# Changing a minibinder against A8XHQ1

The target is the protein with UniProt accession A8XHQ1.

Target sequence: MVQIWQMEPYPCGDPRLPHHLFPPKKITPDELSKRTGTLYWKLDTLDQVALAKRLTTLKLEHNFKKEDIFTLDAETTANFDDKIEELFEESSVPFEQARMIIEGSAYYDVEDKNGQWVRIFCEYGDLILIPSNTCFRFTTTPKNFVKMRRFYKEEEGN

Starting binder sequence: SKTYRIEIRIEFDDPLEALEKAELFLIKLAEIAREHGLTIRVEIRETEDGKIEIRFEIEGVSEEVAREIAELIREYFPDAEVEIRKE

Backbone model:
Amino acid sequence: MVQIWQMEPYPCGDPRLPHHLFPPKKITPDELSKRTGTLYWKLDTLDQVALAKRLTTLKLEHNFKKEDIFTLDAETTANFDDKIEELFEESSVPFEQARMIIEGSAYYDVEDKNGQWVRIFCEYGDLILIPSNTCFRFTTTPKNFVKMRRFYKEEEGN
Amino acid sequence: SKTYRIEIRIEFDDPLEALEKAELFLIKLAEIAREHGLTIRVEIRETEDGKIEIRFEIEGVSEEVAREIAELIREYFPDAEVEIRKE
């Protein structure tokens, strides 16, 4: 089961810590979708033909024309501290995007319509789709390592 | 220089076959990227003739990994245009 939780309202310190409420408030993928429009799937990475068909359908349905494989690794990424800081800045874009984790782990935070932040703990095989005009931010976990496929429409991706 | 850049260009008549075959290749390429730290970008566009062009750009590849990728390309896309350059 994917771990999704309500974030504390004013997280202090290292963004890579969980920053959940006390006690923790877990959120289902259905609640995530209702509050933020963000969609979640767990992909079956053991069946590569089925995976290929699922991702092909995703690309057709959402008109994703660009993608990359993105790595963030404290041991090998040049300027890691600058990159992690930049990626955690709150962002909003006028197009939808998808992310699939292929190794390691990361947090994606999304803001709901009431200004509350929800944190998604993304691991191997997790796929999220963030709708247009949704405020989001990204960081790793304390393991400081993630590799993911990032999907974009033709007009974006740089 | 120890690294290479690979550029791959492939055209397809059938869009569904193009996307599915490219996705199977990307799944294999992602496995290689897990082991070797590659940078990969992909673009898909429709040509003026109504065909589907898929372009792969792969960077940071050692000579050994470049050879592995070249073999994979020939398996999946025998008629692809491939350019390999030392960085």
């Amino acid at each position: 089961m994917v771990q999704i939780w309500q974030m504390e309202p004013y997280p202090c310190g290292d963004p890579r810590l969980p920053h959940h409420l006390f006690p923790p408030k877990k959120i289902t993928p259905d609640e995530l979708s209702k509050r933020t429009g963000t969609l979640y799937w767990k992909l079956d990475t053991l069946d590569q033909v089925a995976l290929a068909k699922r991702l092909t359908t995703l690309k057709l349905e959402h008109n994703f024309k660009k993608e990359d494989i993105f790595t963030l690794d404290a041991e090998t990424t040049a300027n890691f501290d600058d990159k992690i800081e930049e990626l955690f800045e709150e962002s909003s874009v006028p197009f939808e995007q998808a992310r699939m984790i292929i190794e390691g782990s990361a947090y994606y935070d999304v803001e709901d319509k009431n200004g509350q932040w929800v944190r998604i703990f993304c691991e191997y095989g997790d796929l999220i789709l963030i709708p247009s005009n949704t405020c989001f931010r990204f960081t790793t976990t304390p393991k400081n390592f993630v590799k993911m496929r990032r999907f974009y429409k033709e007009e974006e991706g740089n | 220089s120890k690294t290479y850049r690979i550029e791959i260009r492939i055209e397809f008549d059938d869009p569904l076959e193009a996307l599915e075959k490219a996705e199977l290749f990307l799944i294999k390429l992602a496995e290689i990227a897990r082991e070797h730290g590659l940078t990969i970008r992909v673009e898909i566009r429709e040509t003026e003739d109504g065909k589907i062009e898929i372009r792969f750009e792969i960077e940071g590849v050692s000579e050994e990994v470049a050879r592995e990728i070249a073999e994979l390309i020939r398996e999946y896309f025998p008629d692809a245009e491939v350019e390999i350059r030392k960085e």

Every structure and outcome here is a computed prediction, unconfirmed by experiment.

## Round 1: D14S and A33M

What is the expected binding outcome of D14S with A33M?

Result: Greatly diminished binding is predicted, so the starting binder remains the working design. In the binder's first helix, Ala33 rests against target Ile69 and forms a backbone hydrogen bond to target Lys147, while binder Asp14 lies in a loop without steady target contact. The variant cannot be placed reliably on the target. Methionine may be too bulky for alanine's space, though neither change is tested alone.

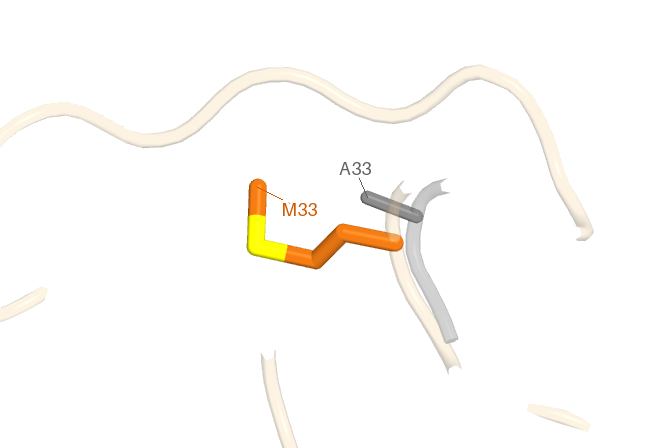
A33M with the old binder laid onto the new pose, in the colours used for all close-ups: old side chain gray, new one orange and any target residues blue. Each close-up shows one of several predicted models, with close polar atoms joined by dashes; a bond that most other predictions lack is treated as absent in the text.

## Round 2: D14S and L26F

How would binding shift if the binder took on D14S and L26F?

Result: It is predicted not to shift, and neither change is kept. Binder Leu26, in the first helix, only grazes target Lys59, Glu67 and Arg149, whereas Phe26 settles against target Glu67, Ile69 and Arg149. Binder Ser14 makes no lasting contact. The ring appears to fit, but its added contact brings no evident benefit.

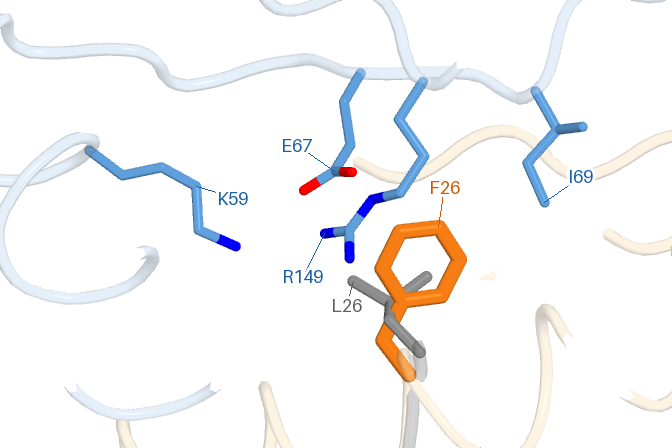
L26F with target Lys59, Glu67, Ile69 and Arg149.

## Round 3: R9V and D14S

Should I expect R9V with D14S to leave binding intact, or change it?

Result: Expect binding to stay intact, and the working design stands. Neither binder position 9, in the first strand, nor loop position 14 engages the target before or after, which may explain why losing their charges matters little.

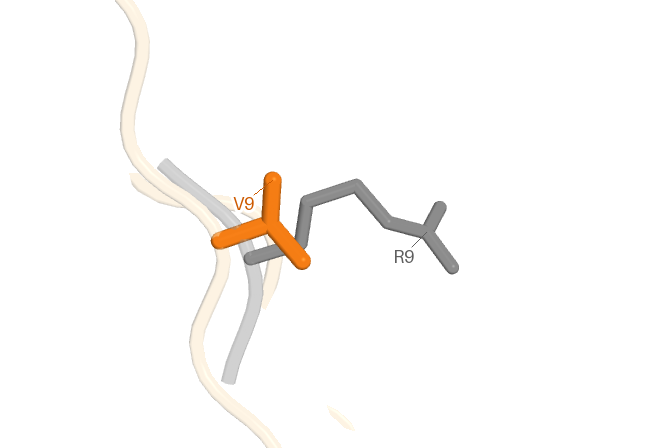
R9V, with no target residue near enough to draw.

## Round 4: D14S and E46V

Should D14S with E46V be avoided?

Result: Probably, since predicted binding seems to drop, and the pair is set aside. Binder position 46 lies in the second strand, which pairs with the target, but neither changed position holds a steady contact before or after. Losing a negative charge near target Lys65 might matter, though the contacts do not establish a cause.

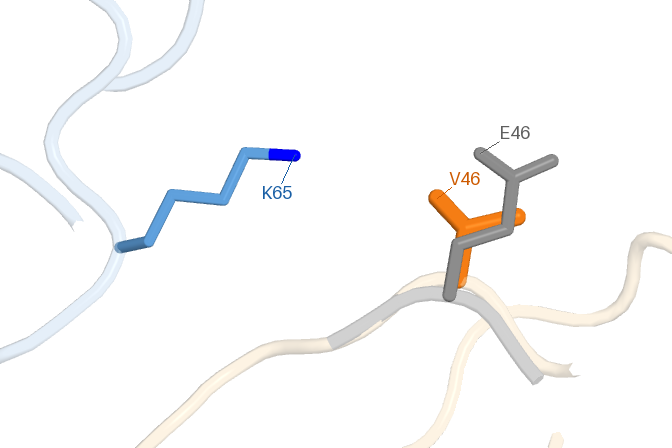
E46V with target Lys65.

## Round 5: D14S, K21A and A22L

Does the variant with D14S, K21A and A22L bind more tightly than the working design?

Result: No, it is predicted to bind far less tightly and is discarded. None of the three original residues contacts the target steadily, yet the variant has no dependable bound arrangement. Binder Lys21 and Ala22 belong to the helix that meets the target, so removing the lysine or adding leucine's bulk might disturb how that helix sits.

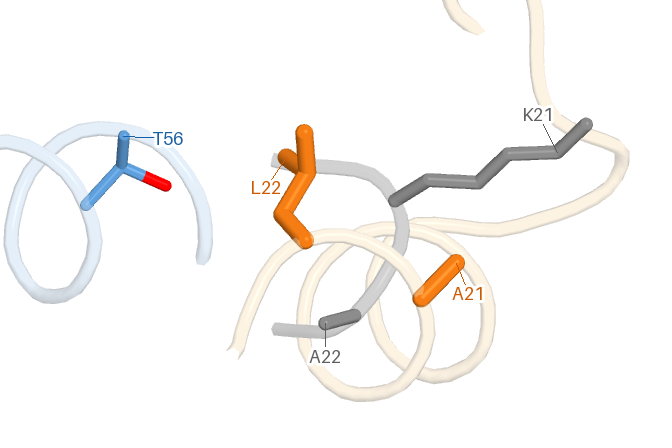
K21A and A22L with target Thr56.

## Round 6: D14S and K86V

What is the expected binding outcome of D14S with K86V?

Result: Slightly improved binding is predicted, and both changes enter the working design. Neither binder position 14 nor position 86, in the fourth strand, has a steady target contact before or after, so contacts do not explain the gain. Valine generally suits strands, making an effect on the binder's own fold possible.

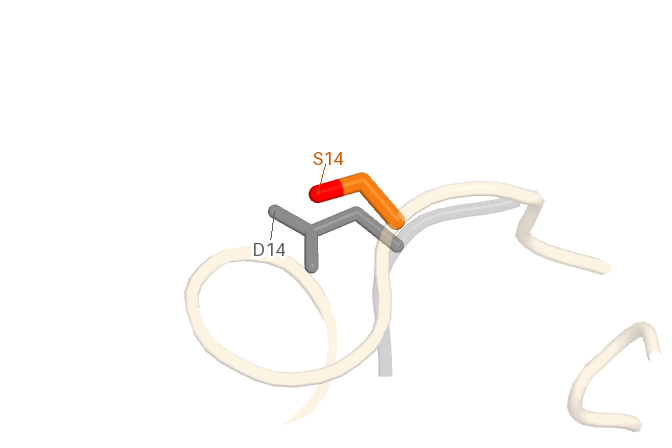
D14S, with no target residue near enough to draw.

## Round 7: T39V and V86K

How would binding shift if the binder took on T39V and the reversal V86K?

Result: It is expected to stay about the same, so the working design keeps Thr39 and Val86. Valine resembles the threonine it replaces in the second strand in shape, and neither changed position engages the target in either form. Nearby, binder Arg34 gains a salt bridge to target Glu103 while binder Ala33 loses its hydrogen bond to target Lys147, shifts that may offset each other.

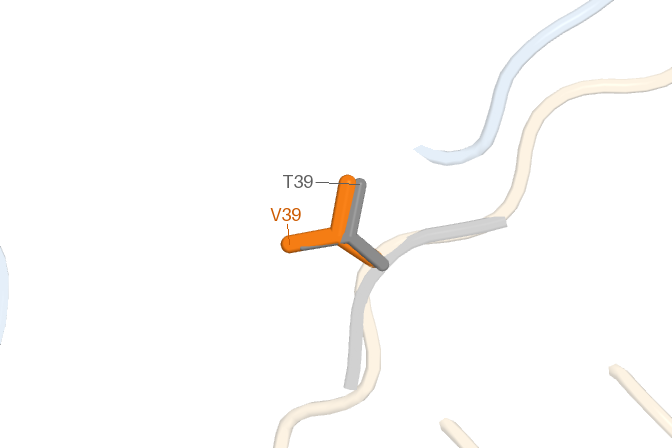
T39V, with no target residue near enough to draw.

## Round 8: E7V and V86K

Should I expect E7V with V86K to leave binding intact, or change it?

Result: Expect a change for the worse, so the pair is dropped. Binder position 7, in the first strand, and position 86 lack steady target contacts in both designs, leaving the loss unexplained. The previous round tolerates V86K, which casts suspicion on E7V without isolating it.

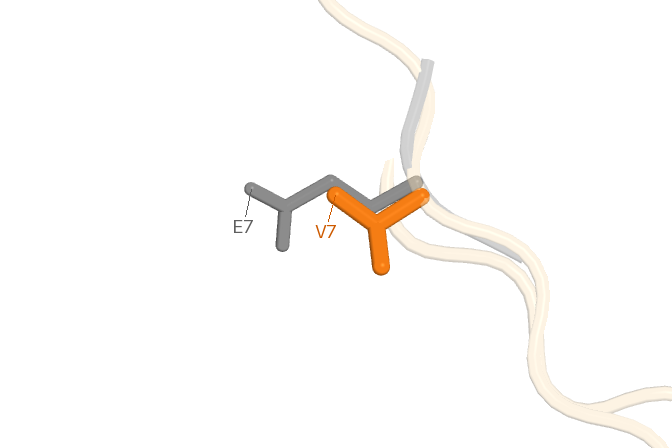
E7V, with no target residue near enough to draw.

## Round 9: V65E and V86K

Should V65E with V86K be avoided?

Result: Not necessarily; the pair is predicted to be neutral, though it is not adopted. Binder position 65, in the second helix, makes no lasting target contact before or after, and neither does position 86. Binder Arg34 gains a salt bridge to target Glu103 and a backbone hydrogen bond to target Lys147, without apparent advantage.

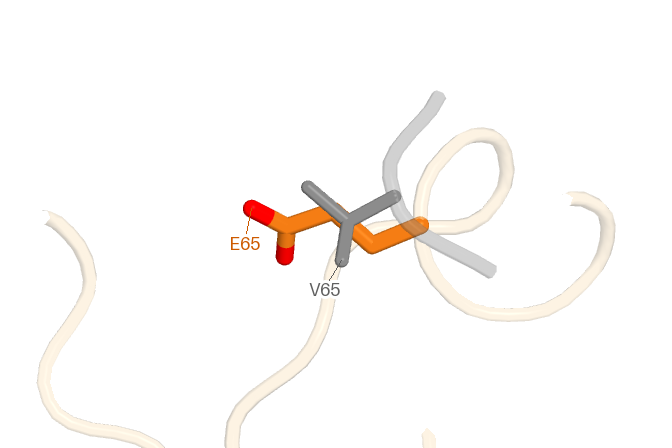
V65E, with no target residue near enough to draw.

## Round 10: L26M, A30V and E81K

Does the variant with L26M, A30V and E81K bind more tightly than the working design?

Result: Yes, it is predicted to bind more tightly, and all three changes carry forward. In the first helix, binder Leu26 and Ala30 only brush the target. Their replacements sit closer, Met26 against target Glu67 and Ile69, and Val30 against target Ile102 and Arg149. Flexible methionine and compact valine plausibly fill gaps beside the isoleucines and the carbon stems of the charged residues.

The gain comes although binder Ala33 loses its hydrogen bond to target Lys147 and binder Arg34 its packing against target Glu103. Binder position 81, in the fourth strand, has no steady contact in either form, but credit cannot be divided among the three.

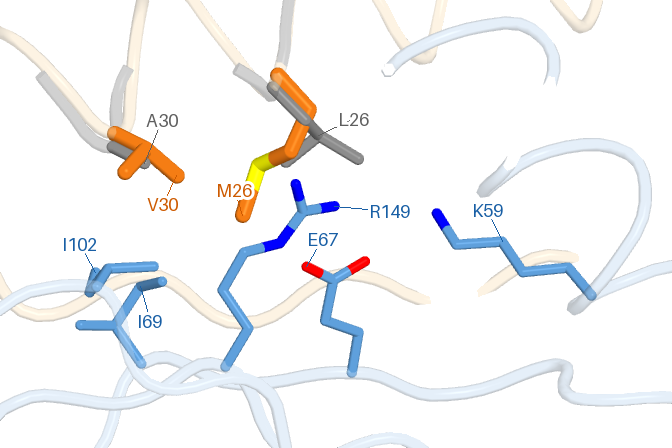
L26M and A30V with target Lys59, Glu67, Ile69, Ile102 and Arg149.

## Round 11: R41Y, F56W and V86K

What is the expected binding outcome of R41Y, F56W and V86K together?

Result: Essentially unchanged binding is predicted, and the working design stays. Binder Arg41, in the second strand, skims target Glu67 and Asp68, and Tyr41 skims these and target Lys66. Binder positions 56, in the third strand, and 86 remain without steady contact. Binder Val42 gains packing against target Glu67 while binder Met26 and Val30 lose contacts, perhaps an even trade.

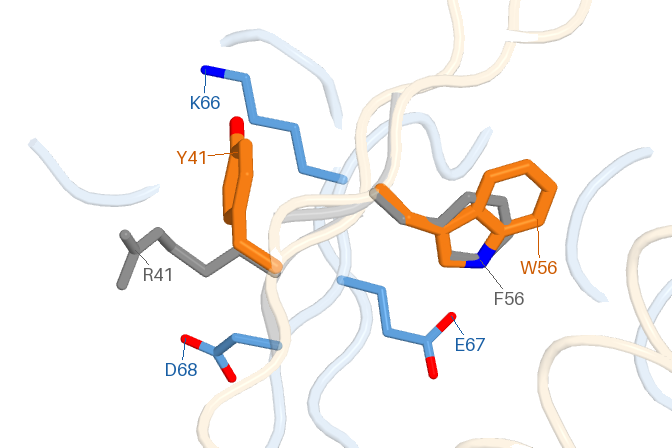
R41Y and F56W with target Lys66, Glu67 and Asp68.

## Round 12: I32L, E35K, R41Y and F56W

How would binding shift if the binder took on I32L, E35K, R41Y and F56W?

Result: It is predicted to strengthen slightly, and all four changes join the working design. Binder Tyr41, like the arginine, lightly touches target Glu67 and Asp68. Binder positions 32 and 35, in the first helix, and 56 have no steady contact before or after. Target Glu67 now meets binder Val42 instead of Met26. These small differences do not explain the gain or single out any change.

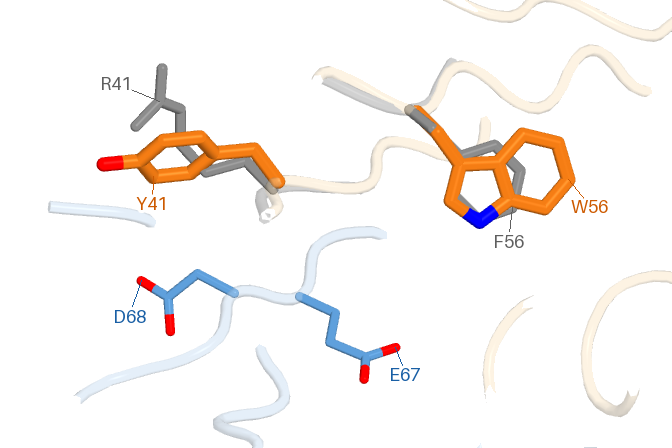
R41Y and F56W with target Glu67 and Asp68.

## Round 13: I27V

Should I expect I27V to leave binding intact, or change it?

Result: Expect it to stay intact, and the working design retains Ile27. Either side chain at this first-helix position lies against target Gln48, Leu51 and Ala52, suggesting that the smaller branched residue covers the patch adequately. Binder Glu31 loses its hydrogen bond to target Gln48, while binder Leu24 and Met26 pick up contacts with target Val49 and Arg149, respectively.

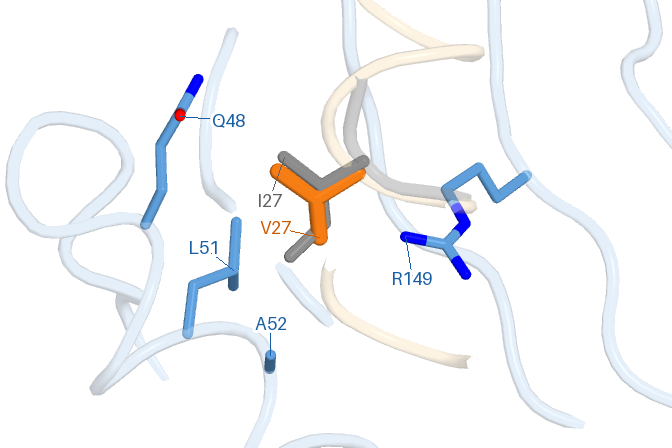
I27V with target Gln48, Leu51, Ala52 and Arg149.

## Round 14: E43Y

Should E43Y be avoided?

Result: Not necessarily; it is predicted to be neutral, and the working design keeps Glu43. Glutamate and tyrosine at this second-strand position both lean against target Lys66. An aromatic ring can lie along lysine's carbon chain, so a negative charge seems dispensable here.

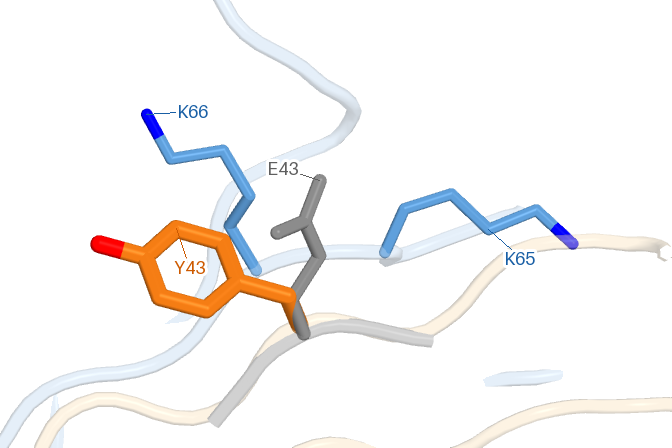
E43Y with target Lys65 and Lys66.

## The resulting design

The best design comes from round 12 and is predicted to bind far better than the start. It carries D14S, L26M, A30V, I32L, E35K, R41Y, F56W, E81K and K86V.

Final binder sequence: SKTYRIEIRIEFDSPLEALEKAELFMIKLVELARKHGLTIYVEIRETEDGKIEIRWEIEGVSEEVAREIAELIREYFPDAKVEIRVE

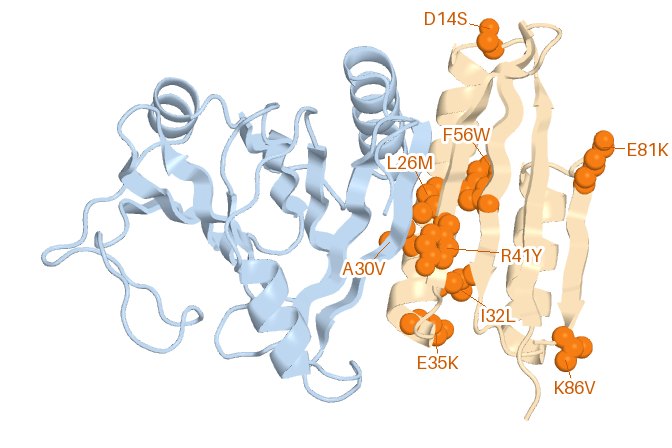
The final complex, with the target pale blue, the binder pale orange and side chains that differ from the start as orange spheres.

## What this target wants from a binder

The predictions favor an interface built from one helix and one strand. Binder Ile40, Val42 and Ile44 form backbone hydrogen bonds with target Ile69, Glu67 and Lys65, respectively, and their branched, strand-friendly side chains add packing. Binder position 43 accepts glutamate or tyrosine.

Along the helix, nonpolar binder Leu19 meets target Leu60, while binder Leu24 and Ile27 cover the area around target Gln48 and Ala52, with valine also tolerated at 27. Binder Glu23 forms salt bridges with target Lys59 and Arg149, and binder Glu20 lies against target Lys53 and Thr56. Binder Lys28 and Glu31 hydrogen-bond to target Gln48, and binder Arg34 to the backbone of target Ile102. Most of these positions are never varied, so their roles rest on modelled contacts alone.

The clearest predicted gain comes with medium-sized nonpolar side chains at binder positions 26 and 30, facing target Ile69 and Ile102, introduced alongside E81K. The predictions most strongly disfavor the combinations that enlarge binder Ala22 or Ala33. They also argue against the combination containing E7V and, less certainly, the one containing E46V.